The surface that the nanobody covered on this CinA C-terminal domain-containing protein was formed by helices, neighboring strands and the loops between them. It offered a mixture of charged and polar side chains, an accessible tyrosine and stretches of open backbone.

The target sequence was: MFTNIPGASKVFERGIVCYSNQAKIDLLNVERKSLEIHGAVSENVVKQLAYNIRTLSNVDIGIGISGIAGPTGGTPEKPVGTVYIGFSTEEETQANRFDFNADRILFKKLVLEKIIEHLEQLVKIN

The starting nanobody was: QVQLVESGGGSVQPGESLRLSCQASGRLSDFNIMAWYRQAPGKQRELVARINSNGLTRYGDSAWGRFTISRDNTRNTVYLQMTSLNVEDTAVYYCNGEKVDTDGDFKRYRYWGRGTQVTVSS

The predicted pose of the binder on its target:
Amino acid sequence: MFTNIPGASKVFERGIVCYSNQAKIDLLNVERKSLEIHGAVSENVVKQLAYNIRTLSNVDIGIGISGIAGPTGGTPEKPVGTVYIGFSTEEETQANRFDFNADRILFKKLVLEKIIEHLEQLVKIN
Amino acid sequence: QVQLVESGGGSVQPGESLRLSCQASGRLSDFNIMAWYRQAPGKQRELVARINSNGLTRYGDSAWGRFTISRDNTRNTVYLQMTSLNVEDTAVYYCNGEKVDTDGDFKRYRYWGRGTQVTVSS
């Protein structure tokens, strides 16, 4: 299972890599019940990650990522290549699901491309 | 039910100081973010200062170096200490608070006070 949470002063201040659900609870205040009900790879959890990294770091943009890079770990509902990417700003907190048909290396590149695309949109609007 | 009530506004001369207060009806510690915004006539509302649950602060460009946000959880009150006021600080000042509810769907709630007028004129 894959997670990447960058934060920044105005943009990128810090990032935290949380391998376990307990680390998400302890470091990023993710609710234990949310992890039990929705799983770590879910809209609810990535919204919590994005919101909490933004507000705890007191920055403009928080990003929460949780996905299944493979080669194992998928389910019929969330196969290998599933990722949720959450963004949190002062105005809103939102998340999107993507399903990539890619090996582990390409999967990570595709995730990064989606993050960069969204950040460019946020900068242009502001 | 959450309510935020501002006080401490008024008229002052350039160079003087004011302290604004925002009283929360519930526990202040329940808010992820507390903030002050302001809106001058004909302008968009802008961030003045914010403070997170850990006490970290951030200021808008116009407030830097002159204003201080602080919080007192025992009195459920957030303050904005304003110094070296000038005419461009004339605005309605709004208290803002933000909470999240993660039970079920993620939900984000913002609460606004009604505002307090600050007028700086000679």

All structures and binding effects described here came from calculation, and none from measurement. Residues are numbered sequentially along each chain, without an antibody numbering scheme. Each candidate was made from the best design so far, called the template, and compared with it.

At the outset, the nanobody's CDR1 rested on target Tyr51 and Thr55, and its CDR2 followed the target from Thr55 to Asp60. CDR3 reached across Tyr51 toward target Gln48 on one side and the region around Glu90 on the other.

The first candidate carried p.Val100Ser in CDR3, and predicted affinity increased. Serine lay against target Tyr51 as valine had, so the position itself gained no new contact. Nearby, binder Asn32 acquired a hydrogen bond to Tyr51 and came to rest on target Thr55, while a few contacts shifted or disappeared elsewhere. A polar residue without valine's branching may have let the loops settle better around the tyrosine. This candidate became the template.

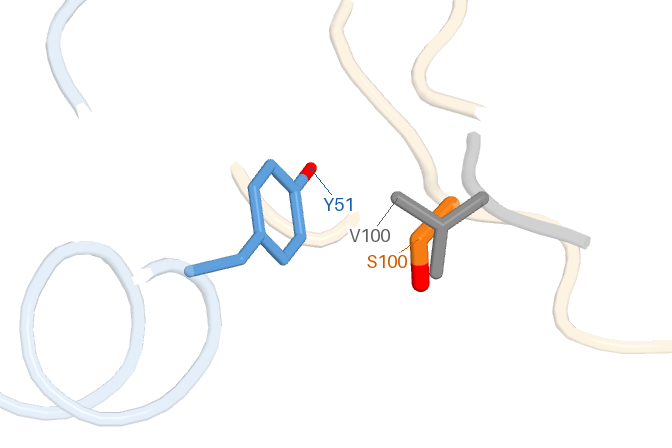
The p.Val100Ser mutation beside target Tyr51, with the old side chain in gray, the new one in orange and the target in blue. The close-ups each come from a single predicted structure, whose polar contacts are dashed; some don't hold up in repeat predictions, and the text doesn't count them.

With p.Arg108Lys, also in CDR3, predicted affinity was essentially unchanged. Arginine had leaned on target Tyr51 and hydrogen-bonded to the backbone of Glu90 and Glu91. Lysine kept the Tyr51 contact, added one with Glu92 and bonded to the backbone of Thr89 and Glu90. Both placed a positive charge near target Arg54, so they appeared to do much the same job here. The template was retained.

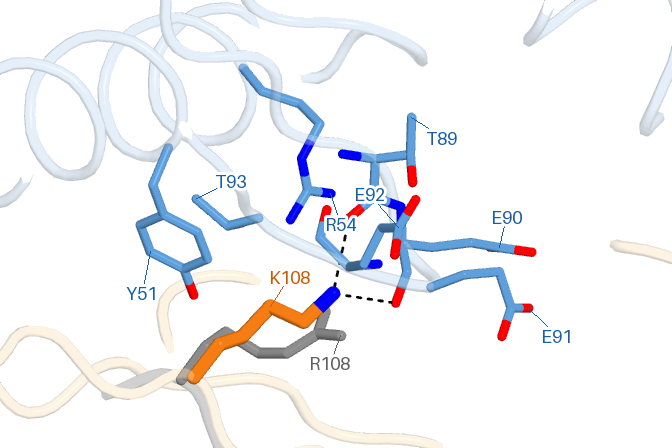
The p.Arg108Lys mutation with target Tyr51, Arg54 and Thr89 to Thr93.

The p.Phe106His candidate was less likely to bind, by the model. The CDR3 phenylalanine had nestled among target Lys47, Gln48, Tyr51 and Thr93. Histidine kept only Gln48 from this group, turning instead to Glu31 and a hydrogen bond with Asn44. The new polar contact probably could not repay the loss of a hydrophobic ring lying against the tyrosine and the lysine's hydrocarbon stem. Phenylalanine stayed.

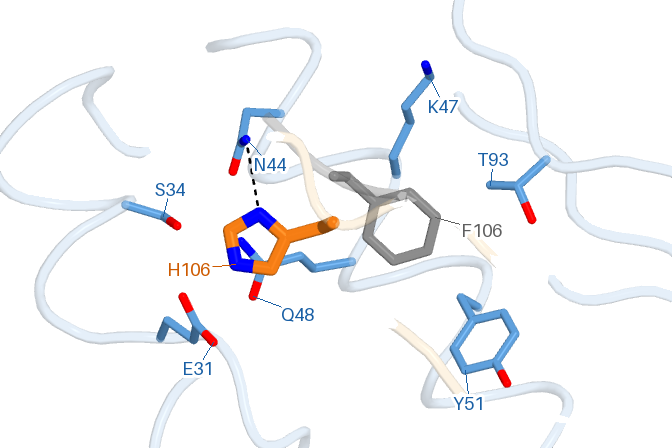
The p.Phe106His mutation among target residues including Lys47, Gln48, Tyr51 and Thr93.

Introducing p.Thr102Asp in CDR3 left predicted affinity about level. Aspartate preserved threonine's contacts with target Glu31 and Gln48 and added hydrogen bonds to Ser34, Asn44 and Gln48, while binder Gly104 lost its backbone bond to Asn44. The cost of taking a carboxylate out of water, close to the acidic Glu31, may have canceled the benefit. The mutation was not adopted.

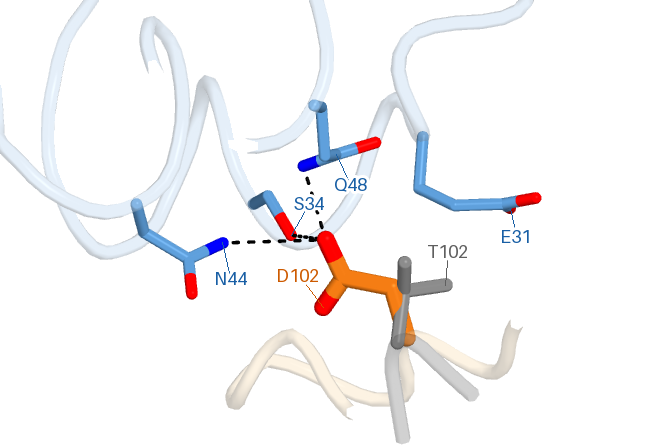
The p.Thr102Asp mutation with target Glu31, Ser34, Asn44 and Gln48.

A candidate combining p.Asn52Gln and p.Arg58Ile in CDR2 was far less likely to bind, by the model. In the template, binder Asn52 hydrogen-bonded to the backbone of target Thr55 and Leu56, and both it and binder Arg58 touched target Asn58. The candidate could not be placed reliably on the target, so its contacts were unknown. A longer amide might have overshot the backbone, and isoleucine removed a positive charge near target Asp60, but the effects could not be separated. Neither mutation was kept.

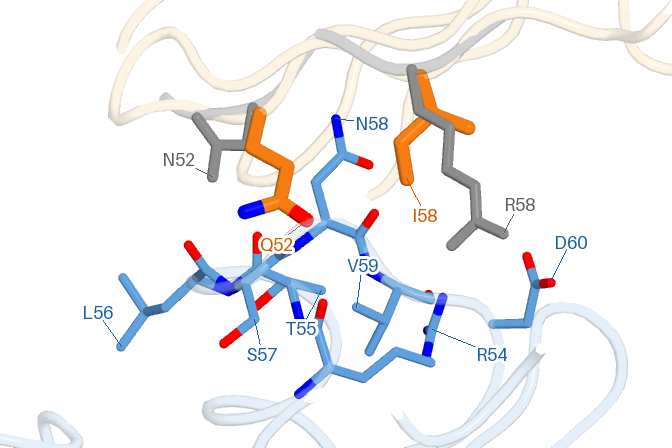
The p.Asn52Gln and p.Arg58Ile mutations, laid onto the template's pose beside target Arg54 to Asp60.

Predicted affinity decreased with p.Asn52Gly alone. Glycine had no side chain to bond to the backbone of target Thr55 and Leu56, and it only grazed the surface. Binder Asn54 picked up a bond to that Leu56 backbone, but binder Arg50 lost its salt bridge to target Asp60 and came close to the like-charged Arg54. The asparagine therefore seemed both to grip the target and to position its CDR2 neighbors, and it remained in the template.

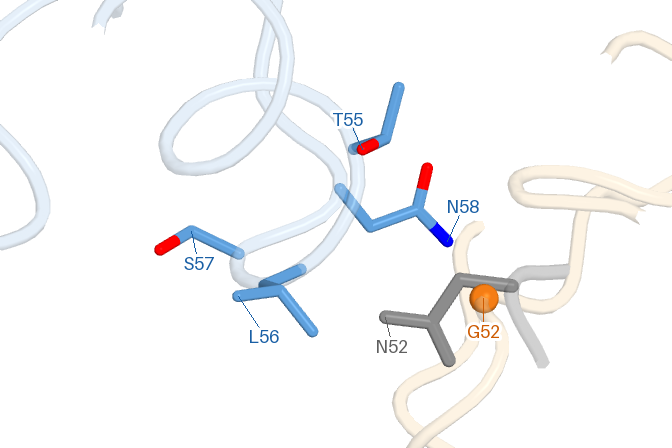
The p.Asn52Gly mutation beside target Thr55, Leu56, Ser57 and Asn58.

When p.Asn52Thr was paired with p.Asn54Val, predicted affinity fell steeply. No dependable binding arrangement emerged. Binder Asn54 had only brushed target Leu56, whereas binder Asn52 had supplied backbone-directed hydrogen bonds that a shorter, branched threonine might not reach. That made position 52 the likelier cause, although valine could also have disturbed the loop. The pair was discarded.

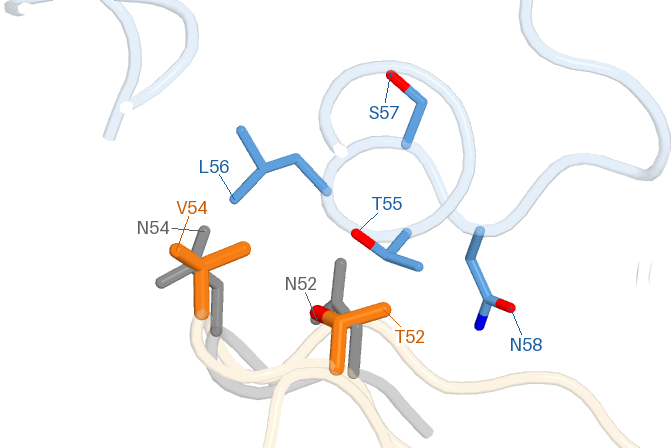
The p.Asn52Thr and p.Asn54Val mutations near target Thr55 to Asn58.

Together, p.Arg58Lys in CDR2 and p.Glu98Asp in CDR3 made the nanobody more likely to bind, by the model. Lysine exchanged arginine's contact with target Asn58 for a salt bridge to Asp60. Aspartate preserved glutamate's salt bridge to target Arg54 and its contact with Tyr51, and it added side-chain and backbone hydrogen bonds to that tyrosine.

The shorter acid may have drawn CDR3 closer, since binder Lys99 gained a backbone bond to target Tyr51, binder Asp103 paired with target Lys33, and binder Gly104 bonded to target Glu31. A few other contacts lapsed. Neither mutation was tested alone, so the credit belonged to the pair, and both entered the template.

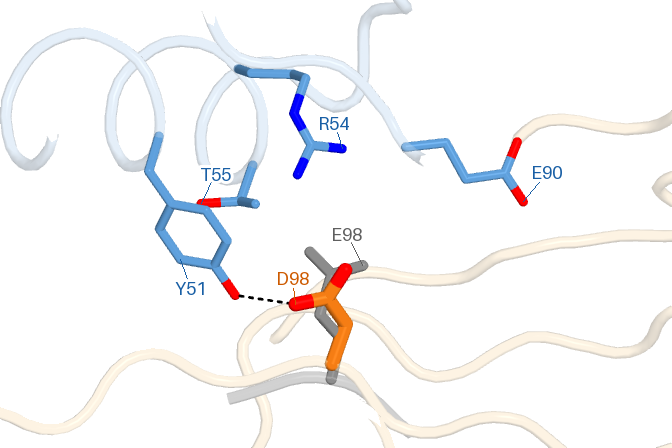
The p.Glu98Asp mutation with target Tyr51, Arg54, Thr55 and Glu90.

The combination of p.Lys58Thr and p.Ser100Trp brought a large decrease in predicted affinity. The model found no convincing position for this candidate. Threonine could not reproduce lysine's salt bridge to target Asp60, and tryptophan might have crowded the place where serine touched Tyr51 and bonded to it through the backbone. Either could have been responsible, and the template stood.

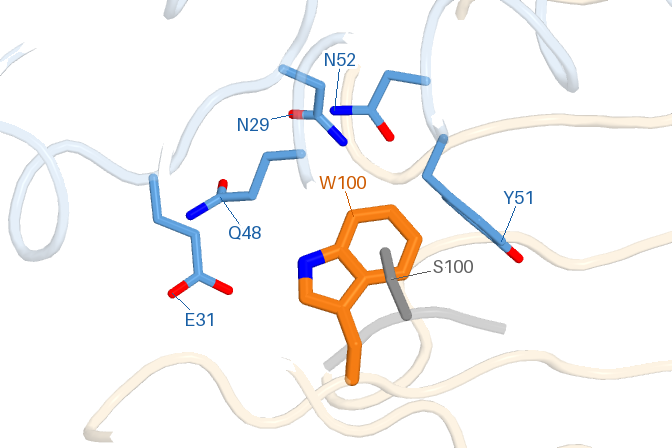
The p.Ser100Trp mutation near target Glu31, Gln48, Tyr51 and Asn52.

The p.Arg108Gln candidate was about as likely to bind as the template, by the model. Like arginine, glutamine rested on target Tyr51 and hydrogen-bonded to Thr93 and the backbone of Thr89 and Glu90. It removed the positive charge near target Arg54, although elsewhere the bridge from binder Asp103 to target Lys33 was lost. The position apparently needed reach and hydrogen bonding more than charge. Arginine was retained.

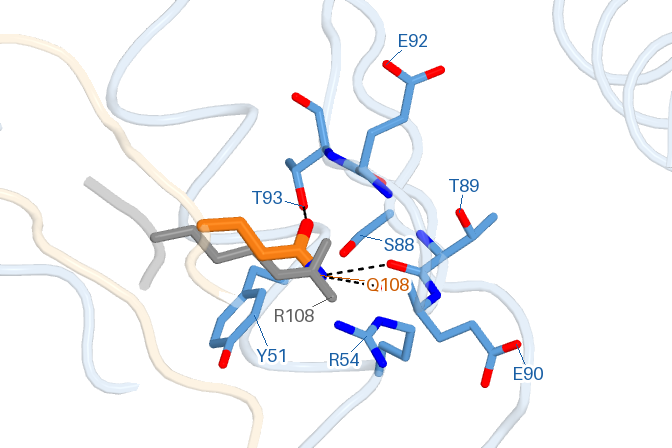
The p.Arg108Gln mutation with target residues including Tyr51, Arg54, Thr89, Glu90 and Thr93.

In CDR1, p.Ile33Lys sharply reduced predicted affinity. Isoleucine had sat against target Thr55; lysine gave up that contact for a salt bridge to target Glu90, which binder Arg50 also engaged. Meanwhile, binder Tyr37 no longer rested on Glu90, and CDR3 lost links to target Lys33 and His38. The new ion pairs seemed a poor exchange for a close nonpolar fit, and isoleucine stayed.

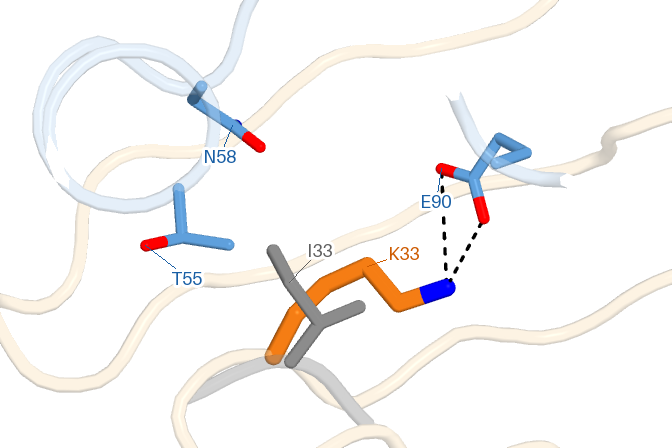
The p.Ile33Lys mutation with target Thr55, Asn58 and Glu90.

Predicted affinity increased with p.Ser100Glu. Glutamate remained against target Tyr51 and, although serine's backbone bond to the tyrosine was lost, it formed a hydrogen bond to target Asn52. Its flexible stem plausibly lay along the ring while its carboxylate reached a partner too distant for serine. This candidate became the template.

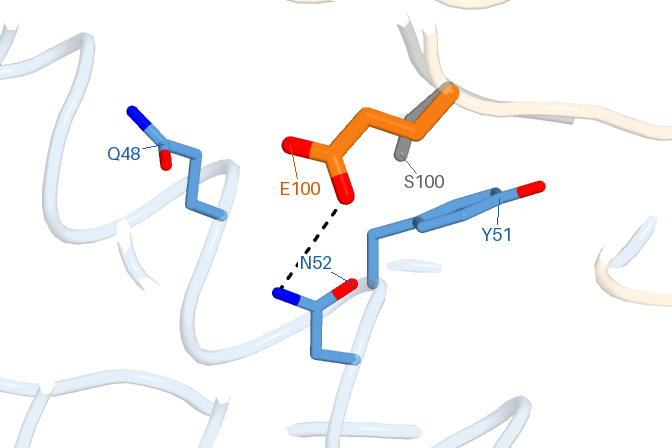
The p.Ser100Glu mutation with target Gln48, Tyr51 and Asn52.

On this template, p.Arg108Lys made the nanobody much less likely to bind, by the model. Lysine still bonded to the backbone of target Thr89 and Glu90 and still lay near Arg54, but it lost arginine's contact with Tyr51 and hydrogen bond to Thr93. Binder Asp98 also lost its backbone bond to Tyr51. The earlier lysine and the glutamine had both stayed on the tyrosine, suggesting that this contact mattered, though the contacts did not reveal why lysine now left it. The mutation was rejected.

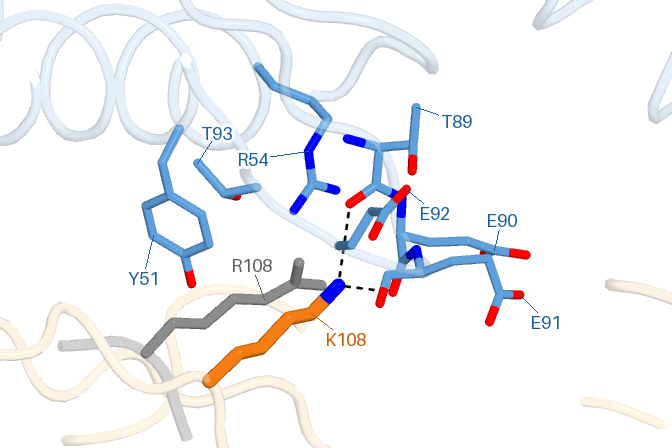
The p.Arg108Lys mutation with target Tyr51, Arg54 and Thr89 to Thr93.

The CDR2 mutation p.Thr57Arg made no appreciable difference to predicted affinity. Threonine and arginine each only skimmed target Asn58, so the added length and charge presumably faced the solvent. The template was unchanged.

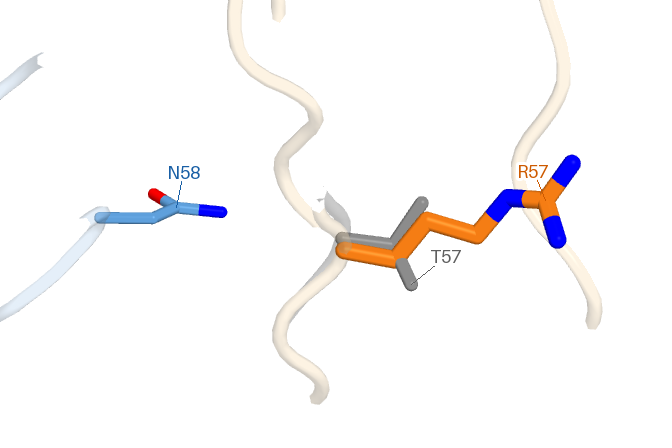
The p.Thr57Arg mutation beside target Asn58.

For p.Ile33Leu with p.Asp98Thr, the decrease in predicted affinity was large. The candidate had no trustworthy placement on the target. Threonine removed the charge that had paired with target Arg54 and may have disrupted the bonds to Tyr51, while leucine changed the shape presented to Thr55. Their shares of the loss were unknown, and neither was carried forward.

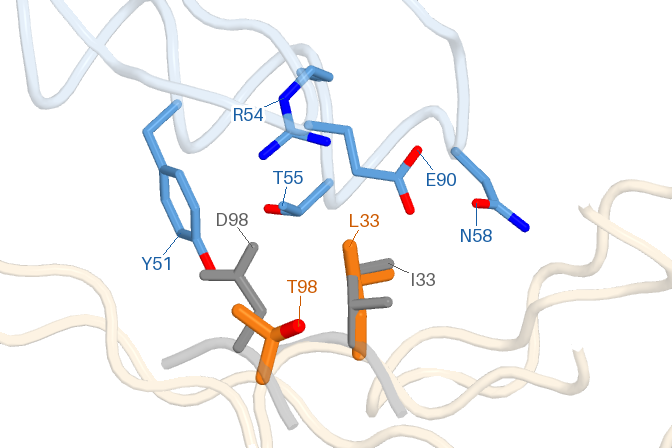
The p.Ile33Leu and p.Asp98Thr mutations with target Tyr51, Arg54, Thr55, Asn58 and Glu90.

By the model, a candidate bearing p.Asn52Ile and p.Gly104Thr was far less likely to bind. Its position on the target could not be resolved. Isoleucine's side chain could not donate hydrogen bonds to the backbone of target Thr55 and Leu56. Threonine might also have strained the CDR3 segment where glycine's backbone bonded to target Glu31, Ser34 and His38. Neither effect was isolated, and the template was kept.

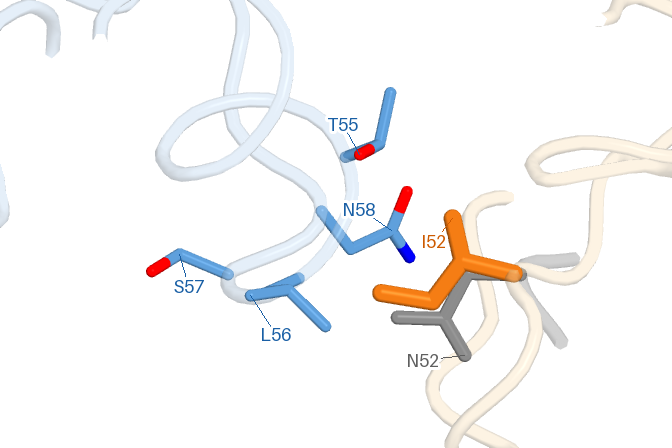
The p.Asn52Ile mutation beside target Thr55 to Asn58.

The best design overall was the p.Ser100Glu candidate, which differed from the starting nanobody by p.Arg58Lys, p.Glu98Asp and p.Val100Glu. Its predicted affinity was far higher than at the start, although confidence in the modeled interface was only moderate.

Its sequence was: QVQLVESGGGSVQPGESLRLSCQASGRLSDFNIMAWYRQAPGKQRELVARINSNGLTKYGDSAWGRFTISRDNTRNTVYLQMTSLNVEDTAVYYCNGDKEDTDGDFKRYRYWGRGTQVTVSS

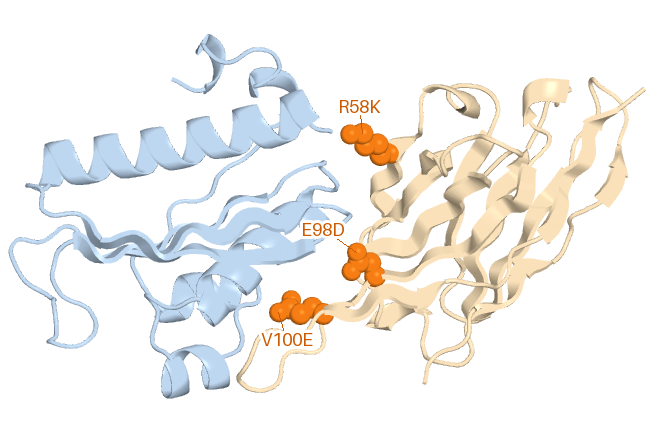
The whole final complex, with the target in pale blue, the nanobody in pale orange and the side chains that differ from the start as orange spheres.

The predictions favored a binder that surrounded target Tyr51. On the binder, this meant a hydrophobic ring at position 106, a polar residue at 100 long enough to reach target Asn52, and a long hydrogen-bonding side chain at 108 that stayed on the tyrosine. They also favored Ile33 against target Thr55 and Asn52 against the backbone of target Thr55 and Leu56. A short acid at binder position 98 facing target Arg54 and a lysine at 58 facing target Asp60 were favored as a pair.

Binder positions 57 and 102 tolerated the changes tried, without predicted gain. The predictions argued against replacing binder Asn52, relying on lysine at 108, or trading the nonpolar contacts at 33 and 106 for new polar ones. On weaker evidence from paired mutations, they also discouraged removing the charges at 58 and 98, placing tryptophan at 100, or giving Gly104 a side chain.